# Designing a nanobody against excinuclease ABC subunit B

How does a binder grip a surface where the side chains offer little to hold? This mostly helical site on excinuclease ABC subunit B from Paracoccaceae mixes alanines and a loop glycine with larger nonpolar residues, glutamate and arginines. A nanobody must fit the small residues while accommodating their charged neighbours.

Target sequence, possibly a single domain: MTHPLSRLVLTLPLLLIACGTPQERCIGTATRDLRTLNGLIEESQANLARGFAYEEYTVTRSRWVRCQSAPVRDSKGNLKSGGSYMCLDDYTDTVRRPVSIDLAAERRKLDGMLEKKRELNRVAAAQIEGCKAQFPE

Starting nanobody: QLQLVESGGGLVQAGGSLRLSCTASGSTFAMGWFRQGPGKEREFVASILIEGGRTYYVDSVKGRFTISRDNAKNTLYLQMNSLKSEDTAVYYCAALQEIGGRLSFHWGKGTRVTVSS

Structure prediction before any mutation:
Amino acid sequence: MTHPLSRLVLTLPLLLIACGTPQERCIGTATRDLRTLNGLIEESQANLARGFAYEEYTVTRSRWVRCQSAPVRDSKGNLKSGGSYMCLDDYTDTVRRPVSIDLAAERRKLDGMLEKKRELNRVAAAQIEGCKAQFPE
Amino acid sequence: QLQLVESGGGLVQAGGSLRLSCTASGSTFAMGWFRQGPGKEREFVASILIEGGRTYYVDSVKGRFTISRDNAKNTLYLQMNSLKSEDTAVYYCAALQEIGGRLSFHWGKGTRVTVSS
């Protein structure tokens, strides 16, 4: 007597995995400001390393796409596909261009952010320990 | 005044490699490479922060070019692999120098790179 192989796939919702454990969520909150500051530091370091910054702006561009015609009725009154046609679709594109910056002001901004990072590292470390104590795994 | 001396340019076939060098006469906050192709504006290629060694690249060279530095020799390198005809340009070493809180940006004289098909 042969039994067909049946694979029962247990699907855990990806949203549960993305939410994380209570401890992981606690740590995520404790480190949010530090992650934001690190991004700003990285941008400022890049600007100083390049000697300029980027300005992002949006432009509207067009591309040819296939659009669907409205359905049509045949001689019996049945709806039929009206076919398709090429049409222009406008979309937004993000473009970067170099812009000059005040390098001395950017350097001072970086220094201030690095000082703040030292403080936020201490705060985050304490909060992470608190998260582990409150939500042990 | 900070002096930047480039070398390593030359003629190379598409798909080939070159290594550029730049020696700085003094300390720098950051160093990098810019290039200017025929009839084009000077554009950023790659740079490195001296402290920490973090590197930056223009998107068109990512994965093909590698910037590095020998701190003992105060020398910047650009390893250029998988060269394309559009990489043909004069390559300029650049540096950001900080002395007493004052920042100044310096350029070398450039080294020519020609990529033939």

All structures and outcomes here are computed, and none has been measured. Numbering is sequential along each chain and follows no antibody scheme. Every substitution is in the binder, and the starting nanobody is the first lead.

1. What is the net effect on binding of p.Arg54Tyr, p.Tyr56Ile, p.Glu98Ser and p.Leu103Val? Result: Essentially none is predicted, and the lead stays. The binder gives up salt bridges to target Glu42 and Arg107, while its new Tyr54 lies across target Glu42, Gln45, Ala46 and Ala49. Broader packing may offset the lost charge pairing.

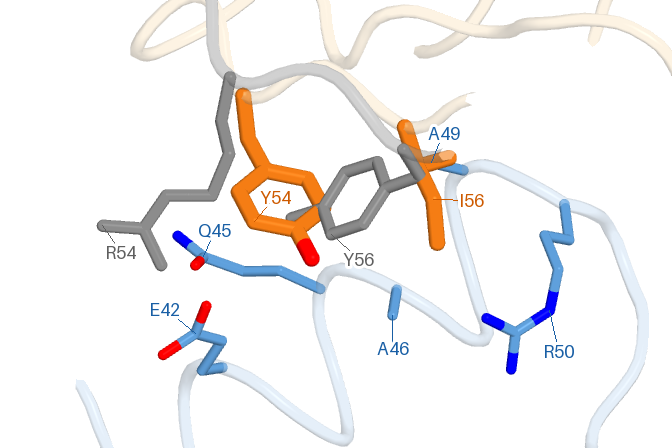
Substitutions p.Arg54Tyr and p.Tyr56Ile, old side chains gray and new ones orange, appear with target Glu42, Ala46 and Arg50 in blue. Only one of the repeated predictions is pictured each time, with dashes for its possible hydrogen bonds; the text goes by what most predictions agree on, which may be fewer bonds.

2. What happens to binding with p.Phe29Tyr, p.Tyr56Trp and p.Phe105Asp? Result: It is predicted to fall sharply. In the current lead, binder Phe29 meets target Leu48 and Arg107, Tyr56 covers target Ala46 and Ala49, and Phe105 rests on target Gly51. The variant cannot be placed reliably, so its contacts are unknown.

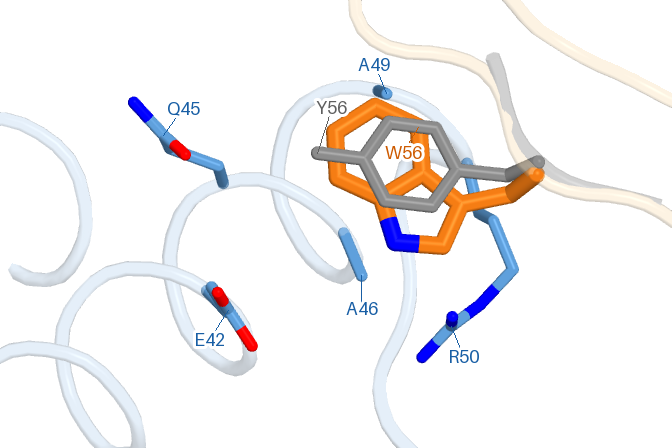
Substitution p.Tyr56Trp is overlaid on the lead's pose near target Ala46, Ala49 and Arg50.

3. What do p.Leu49Val, p.Glu98Asp and p.Phe105Leu do to affinity? Result: They greatly lower predicted affinity. No dependable pose emerges. Each side chain shrinks, so binder position 49 may fall short of target Gln45 and Ala49, position 98 of target Arg107, or position 105 of target Gly51.

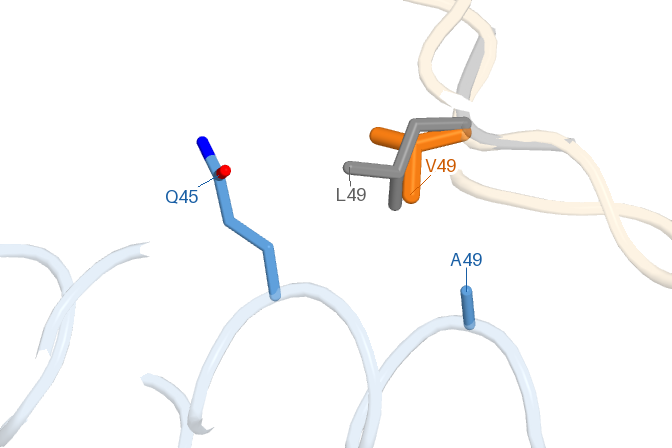
Substitution p.Leu49Val is overlaid on the lead's pose beside target Gln45 and Ala49.

4. How does a variant with p.Ser47Glu, p.Arg54Thr and p.Glu98Asp compare with the current lead? Result: Its predicted affinity falls far short. Binder Ser47 hydrogen-bonds to the backbone of target Ala49, where a larger, charged glutamate may fit poorly. The other substitutions alter salt-bridging residues, however, and without a trustworthy pose the cause stays open.

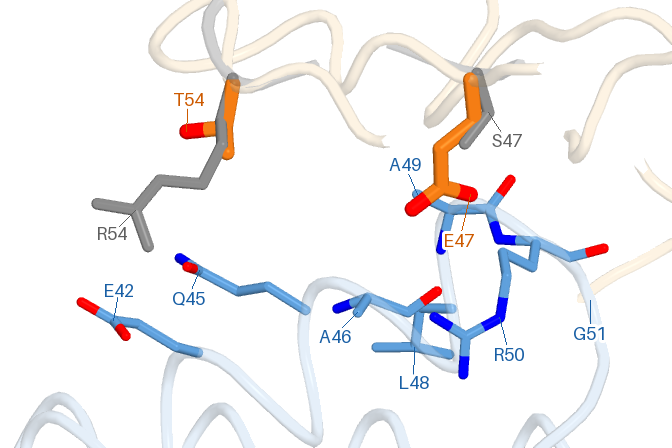
Substitutions p.Ser47Glu and p.Arg54Thr are overlaid on the lead's pose near target Glu42 and Ala49.

5. Are p.Arg54Tyr, p.Leu103Val and p.Phe105Gln together enhancing, neutral or detrimental? Result: Strongly detrimental to predicted affinity. The variant's placement is uncertain. Since variant 1 tolerates the first two substitutions, suspicion falls on removing the binder's Phe105 ring from target Gly51.

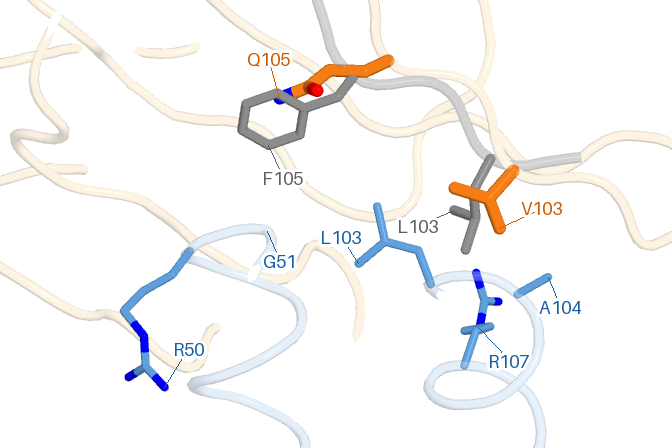
Substitutions p.Leu103Val and p.Phe105Gln appear with target Gly51, Leu103 and Arg107.

6. What is the net effect of p.Phe105Ile alone? Result: A large predicted loss in binding. This one change leaves no reliable pose, so being hydrophobic is not enough at binder position 105. Target Gly51 has no side chain, and a flat ring may lie against its backbone better than branched isoleucine can.

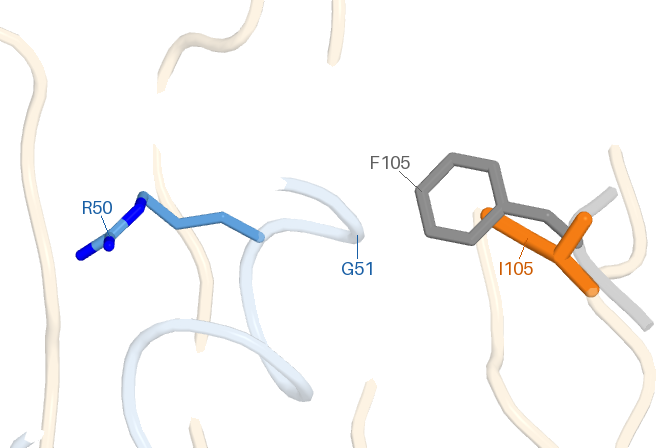
Substitution p.Phe105Ile appears beside target Arg50 and Gly51.

7. What happens to binding with p.Phe29Trp, p.Tyr56His and p.Leu96Trp? Result: It is expected to drop steeply. Binder Phe29 and Leu96 both touch target Leu48 in the current lead, and tryptophans might crowd that spot. No credible pose confirms this or clears binder His56.

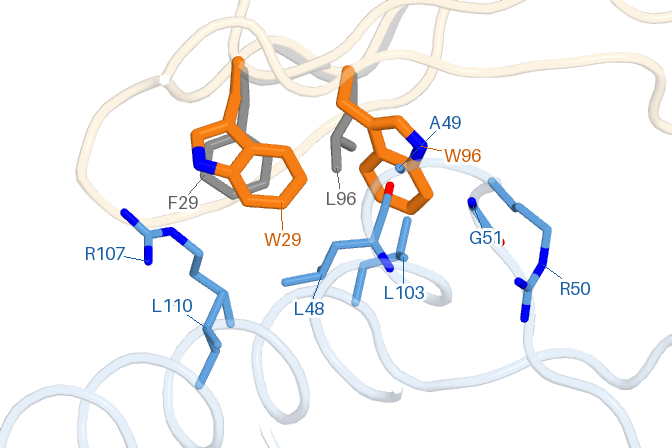
Substitutions p.Phe29Trp and p.Leu96Trp are overlaid on the lead's pose near target Leu48, Leu103 and Arg107.

8. What do p.Ala30Ser, p.Arg54Tyr and p.Phe105Arg do to affinity? Result: They raise predicted affinity, and all three enter the current lead. Binder Arg105 keeps the contact with target Gly51 and adds hydrogen bonds to the backbone of target Arg50 and Gly51. Binder Ser30 still touches target Ala49 and now bonds to the backbone of target Leu48. Binder Tyr54 trades the salt bridge with target Glu42 for packing against Gln45, while binder Leu96 shifts from target Leu48 to Leu103. Hydrogen-bond donors plausibly suit this accessible backbone, though no substitution earns the credit alone.

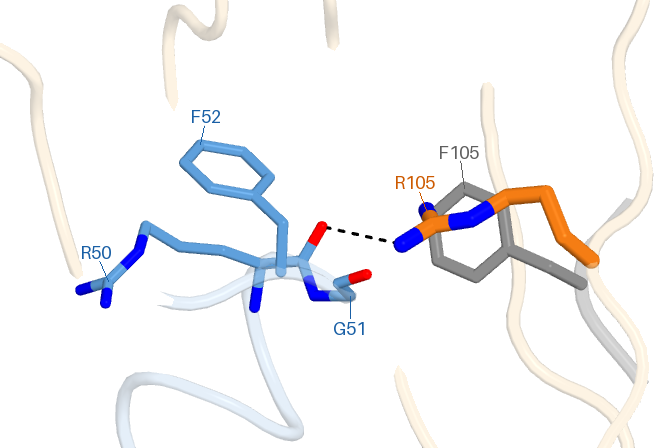
Substitution p.Phe105Arg appears with target Arg50, Gly51 and Phe52.

9. How does a variant with p.Leu96Lys, p.Leu103Trp and p.Arg105Tyr compare with the current lead? Result: Its modelled binding is far weaker. It has no settled pose. Binder Leu96 and Leu103 both contact the target's own Leu103, so added charge or bulk there could hurt, as could losing binder Arg105's backbone bonds.

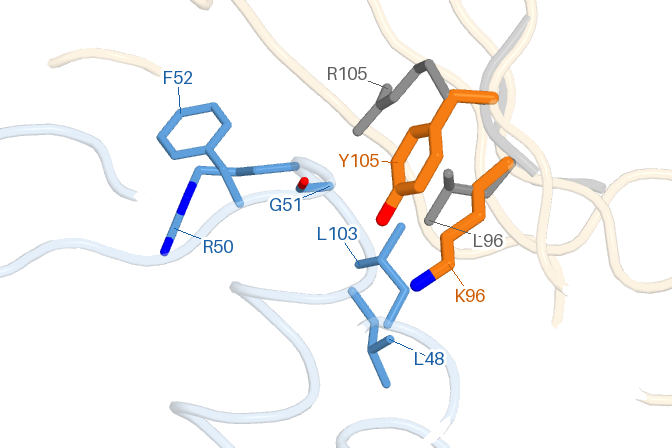
Substitutions p.Arg105Tyr and p.Leu96Lys are overlaid on the lead's pose near target Gly51 and Leu103.

10. Are p.Tyr56Trp, p.Leu96Trp and p.Leu103Glu enhancing, neutral or detrimental? Result: Severely detrimental to computed affinity. Keeping binder Arg105 does not secure a pose. Crowding at target Ala46 and Ala49 is one possible cause, and bulk or charge beside nonpolar target Leu103 is another.

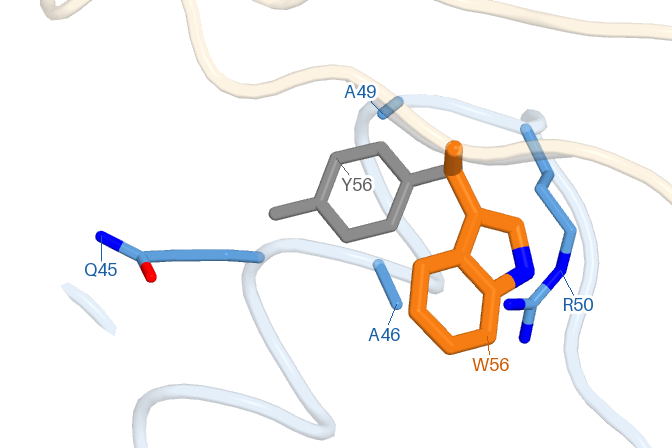
Substitution p.Tyr56Trp is overlaid on the lead's pose beside target Gln45, Ala46 and Ala49.

11. What is the net effect of p.Ser30Ala, p.Tyr54Leu, p.Leu96Arg and p.Arg105Phe? Result: A large loss in predicted binding. The binder loses side chains that bond to the target backbone and gains a charge where it touches target Leu103. Either could matter, but the modelled complex is too uncertain to tell.

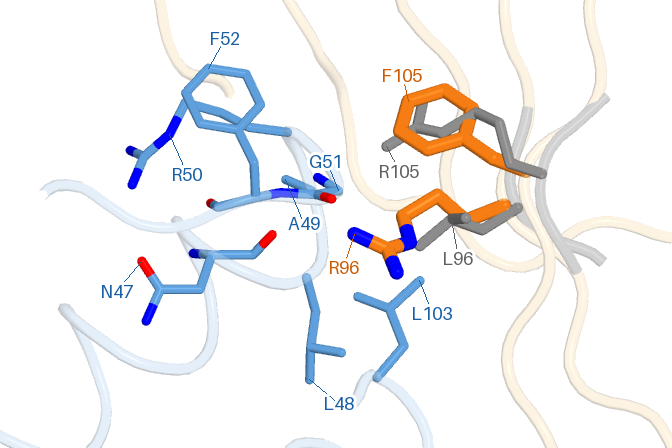
Substitutions p.Leu96Arg and p.Arg105Phe are overlaid on the lead's pose near target Leu48, Gly51 and Leu103.

12. What happens to binding with p.Leu103Tyr? Result: It is expected to stay about level, so the lead is unchanged. Binder Tyr103 keeps leucine's contacts, reaches target Ala104 and hydrogen-bonds to target Arg107. Binder Glu98 loses its salt bridge to that arginine, and binder Ser30 its bond to target Leu48, so gains and losses may cancel.

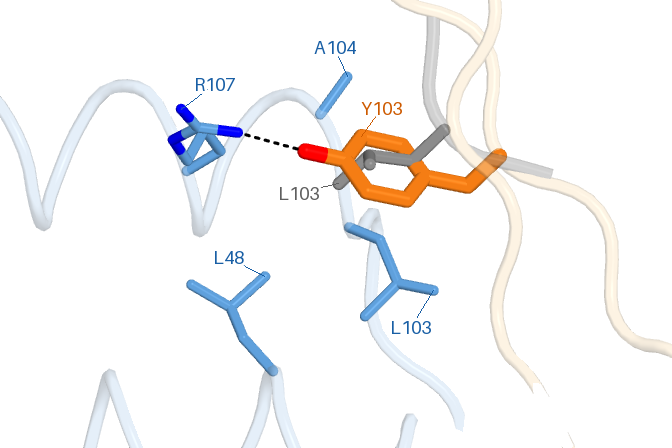
Substitution p.Leu103Tyr appears with target Leu103, Ala104 and Arg107.

13. What do p.Ser47Asp, p.Leu49Asn and p.Arg105Tyr do to affinity? Result: They lower it sharply in the prediction. Binder Ser47 and Leu49 both meet target Ala49, whose methyl group offers little to a charged or amide side chain. Without a reliable pose, that possible cost cannot be separated from losing binder Arg105.

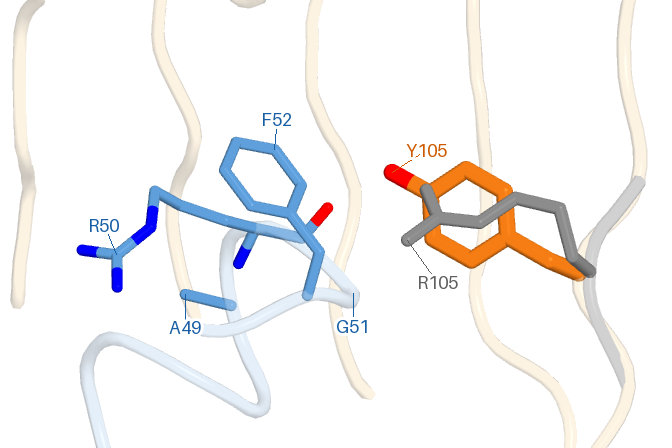
Substitution p.Arg105Tyr is overlaid on the lead's pose beside target Arg50, Gly51 and Phe52.

14. How does a variant with p.Phe29Arg, p.Tyr54Arg, p.Leu103Ile and p.Arg105Asp compare with the current lead? Result: It trails far behind in predicted affinity. Its contacts are unresolved, but binder Arg29 might repel target Arg107, and the charged side chain of binder Asp105 cannot donate hydrogen bonds as arginine does.

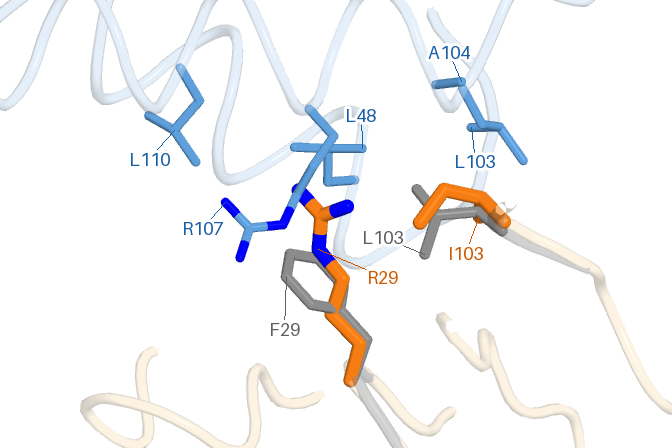
Substitutions p.Leu103Ile and p.Phe29Arg are overlaid on the lead's pose near target Leu48, Leu103 and Arg107.

15. Are p.Ser30Ala, p.Leu96Arg and p.Arg105Phe enhancing, neutral or detrimental? Result: Strongly detrimental to predicted binding. No convincing pose appears. Binder Ala30 and Phe105 merely restore starting residues, which makes Arg96, a charge facing target Leu103, the likeliest culprit.

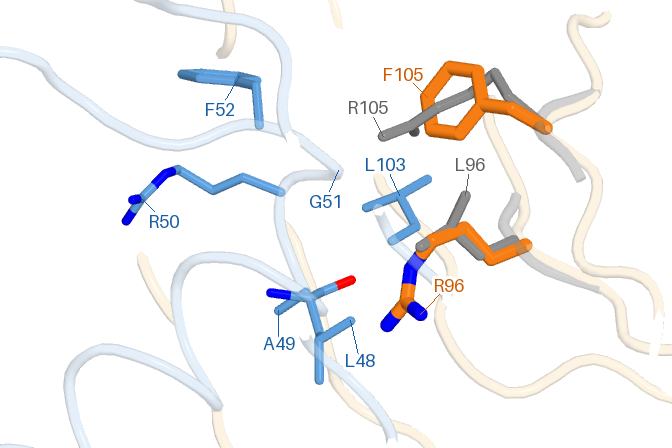
Substitutions p.Leu96Arg and p.Arg105Phe are overlaid on the lead's pose beside target Gly51, Phe52 and Leu103.

16. What is the net effect of p.Leu103Val alone? Result: A predicted gain in binding, and valine joins the current lead. Binder Val103 keeps contact with target Leu103 and exchanges target Arg107 for Ala104. A compact side chain may sit more comfortably against this helix, even though binder Arg105 loses its backbone bond to target Arg50.

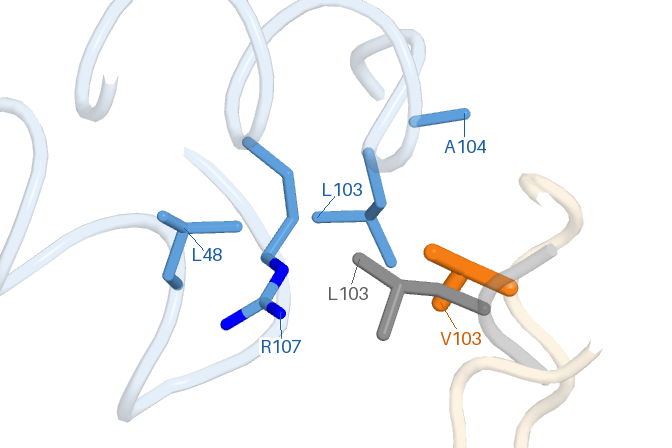
Substitution p.Leu103Val appears with target Leu103, Ala104 and Arg107.

17. What happens to binding with p.Arg102Lys? Result: It is predicted to stay put, and the lead stands. Neither side chain contacts the target consistently, and the charge is conserved. Binder Ser30 loses its bond to target Leu48 at no evident cost.

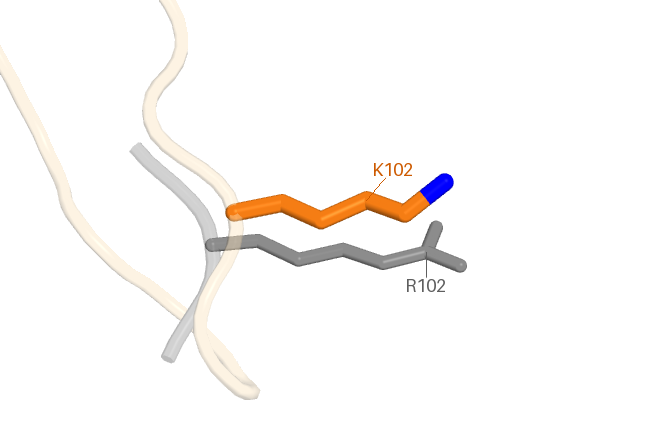
Substitution p.Arg102Lys appears with no target residue near enough to draw.

18. What do p.Gly52Ser, p.Ile99Val, p.Arg102Lys and p.Ser104Tyr do to affinity? Result: They raise predicted affinity, and all four are kept. Binder Ser52 only grazes target Gln45, and the other three make no lasting target contact. Elsewhere, binder Tyr54 gains a hydrogen bond to target Glu42 and packing against Glu42 and Ala46. Binder Phe29 and Ser30 let go of target Leu48, and Ser30 stops packing against target Ala49. The benefit may be indirect, since the substituted residues' own contacts do not explain it.

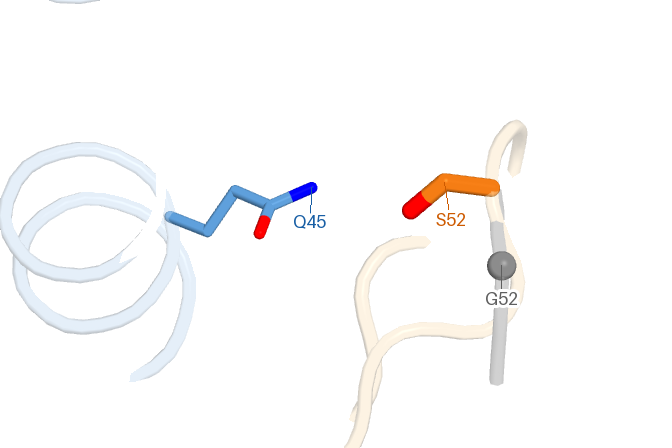
Substitution p.Gly52Ser appears beside target Gln45.

Variant 18 is the best design overall, with predicted binding far better than the start and an interface modelled with moderate confidence. It carries p.Ala30Ser, p.Gly52Ser, p.Arg54Tyr, p.Ile99Val, p.Arg102Lys, p.Leu103Val, p.Ser104Tyr and p.Phe105Arg.

Final nanobody: QLQLVESGGGLVQAGGSLRLSCTASGSTFSMGWFRQGPGKEREFVASILIESGYTYYVDSVKGRFTISRDNAKNTLYLQMNSLKSEDTAVYYCAALQEVGGKVYRHWGKGTRVTVSS

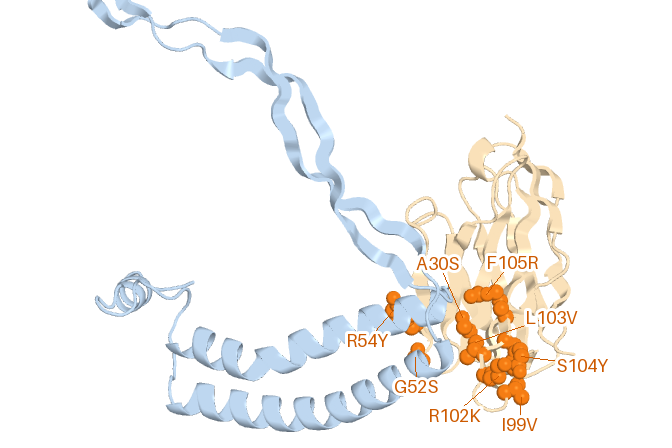
The final complex shows the target in pale blue and the binder in pale orange, with side chains that differ from the start as orange spheres.

What does this target want? The predictions favor hydrogen bonds to its backbone, from binder Ser30 and Ser47 to target Ala49 and from binder Arg105 to target Gly51. Around these, binder Leu49, Tyr54 and Tyr56 cover the alanine-bearing helix, with the tyrosines bonding to target Glu42 and Arg50. Binder Phe34 and Phe44, never varied, meet target Phe52.

At the other helix, the predictions favor modest nonpolar side chains, binder Leu96 and Val103, against target Leu103. Binder Phe29 rests on target Arg107, and binder Glu98 pairs with target Arg107 and Arg108, although losing the Arg107 salt bridge is sometimes tolerated.

The clearest thing to avoid is isoleucine at binder position 105, where only phenylalanine and arginine appear in designs that hold up. The predictions also discourage acids at binder position 47 and charge or bulk at 96, though that evidence comes only from combined substitutions.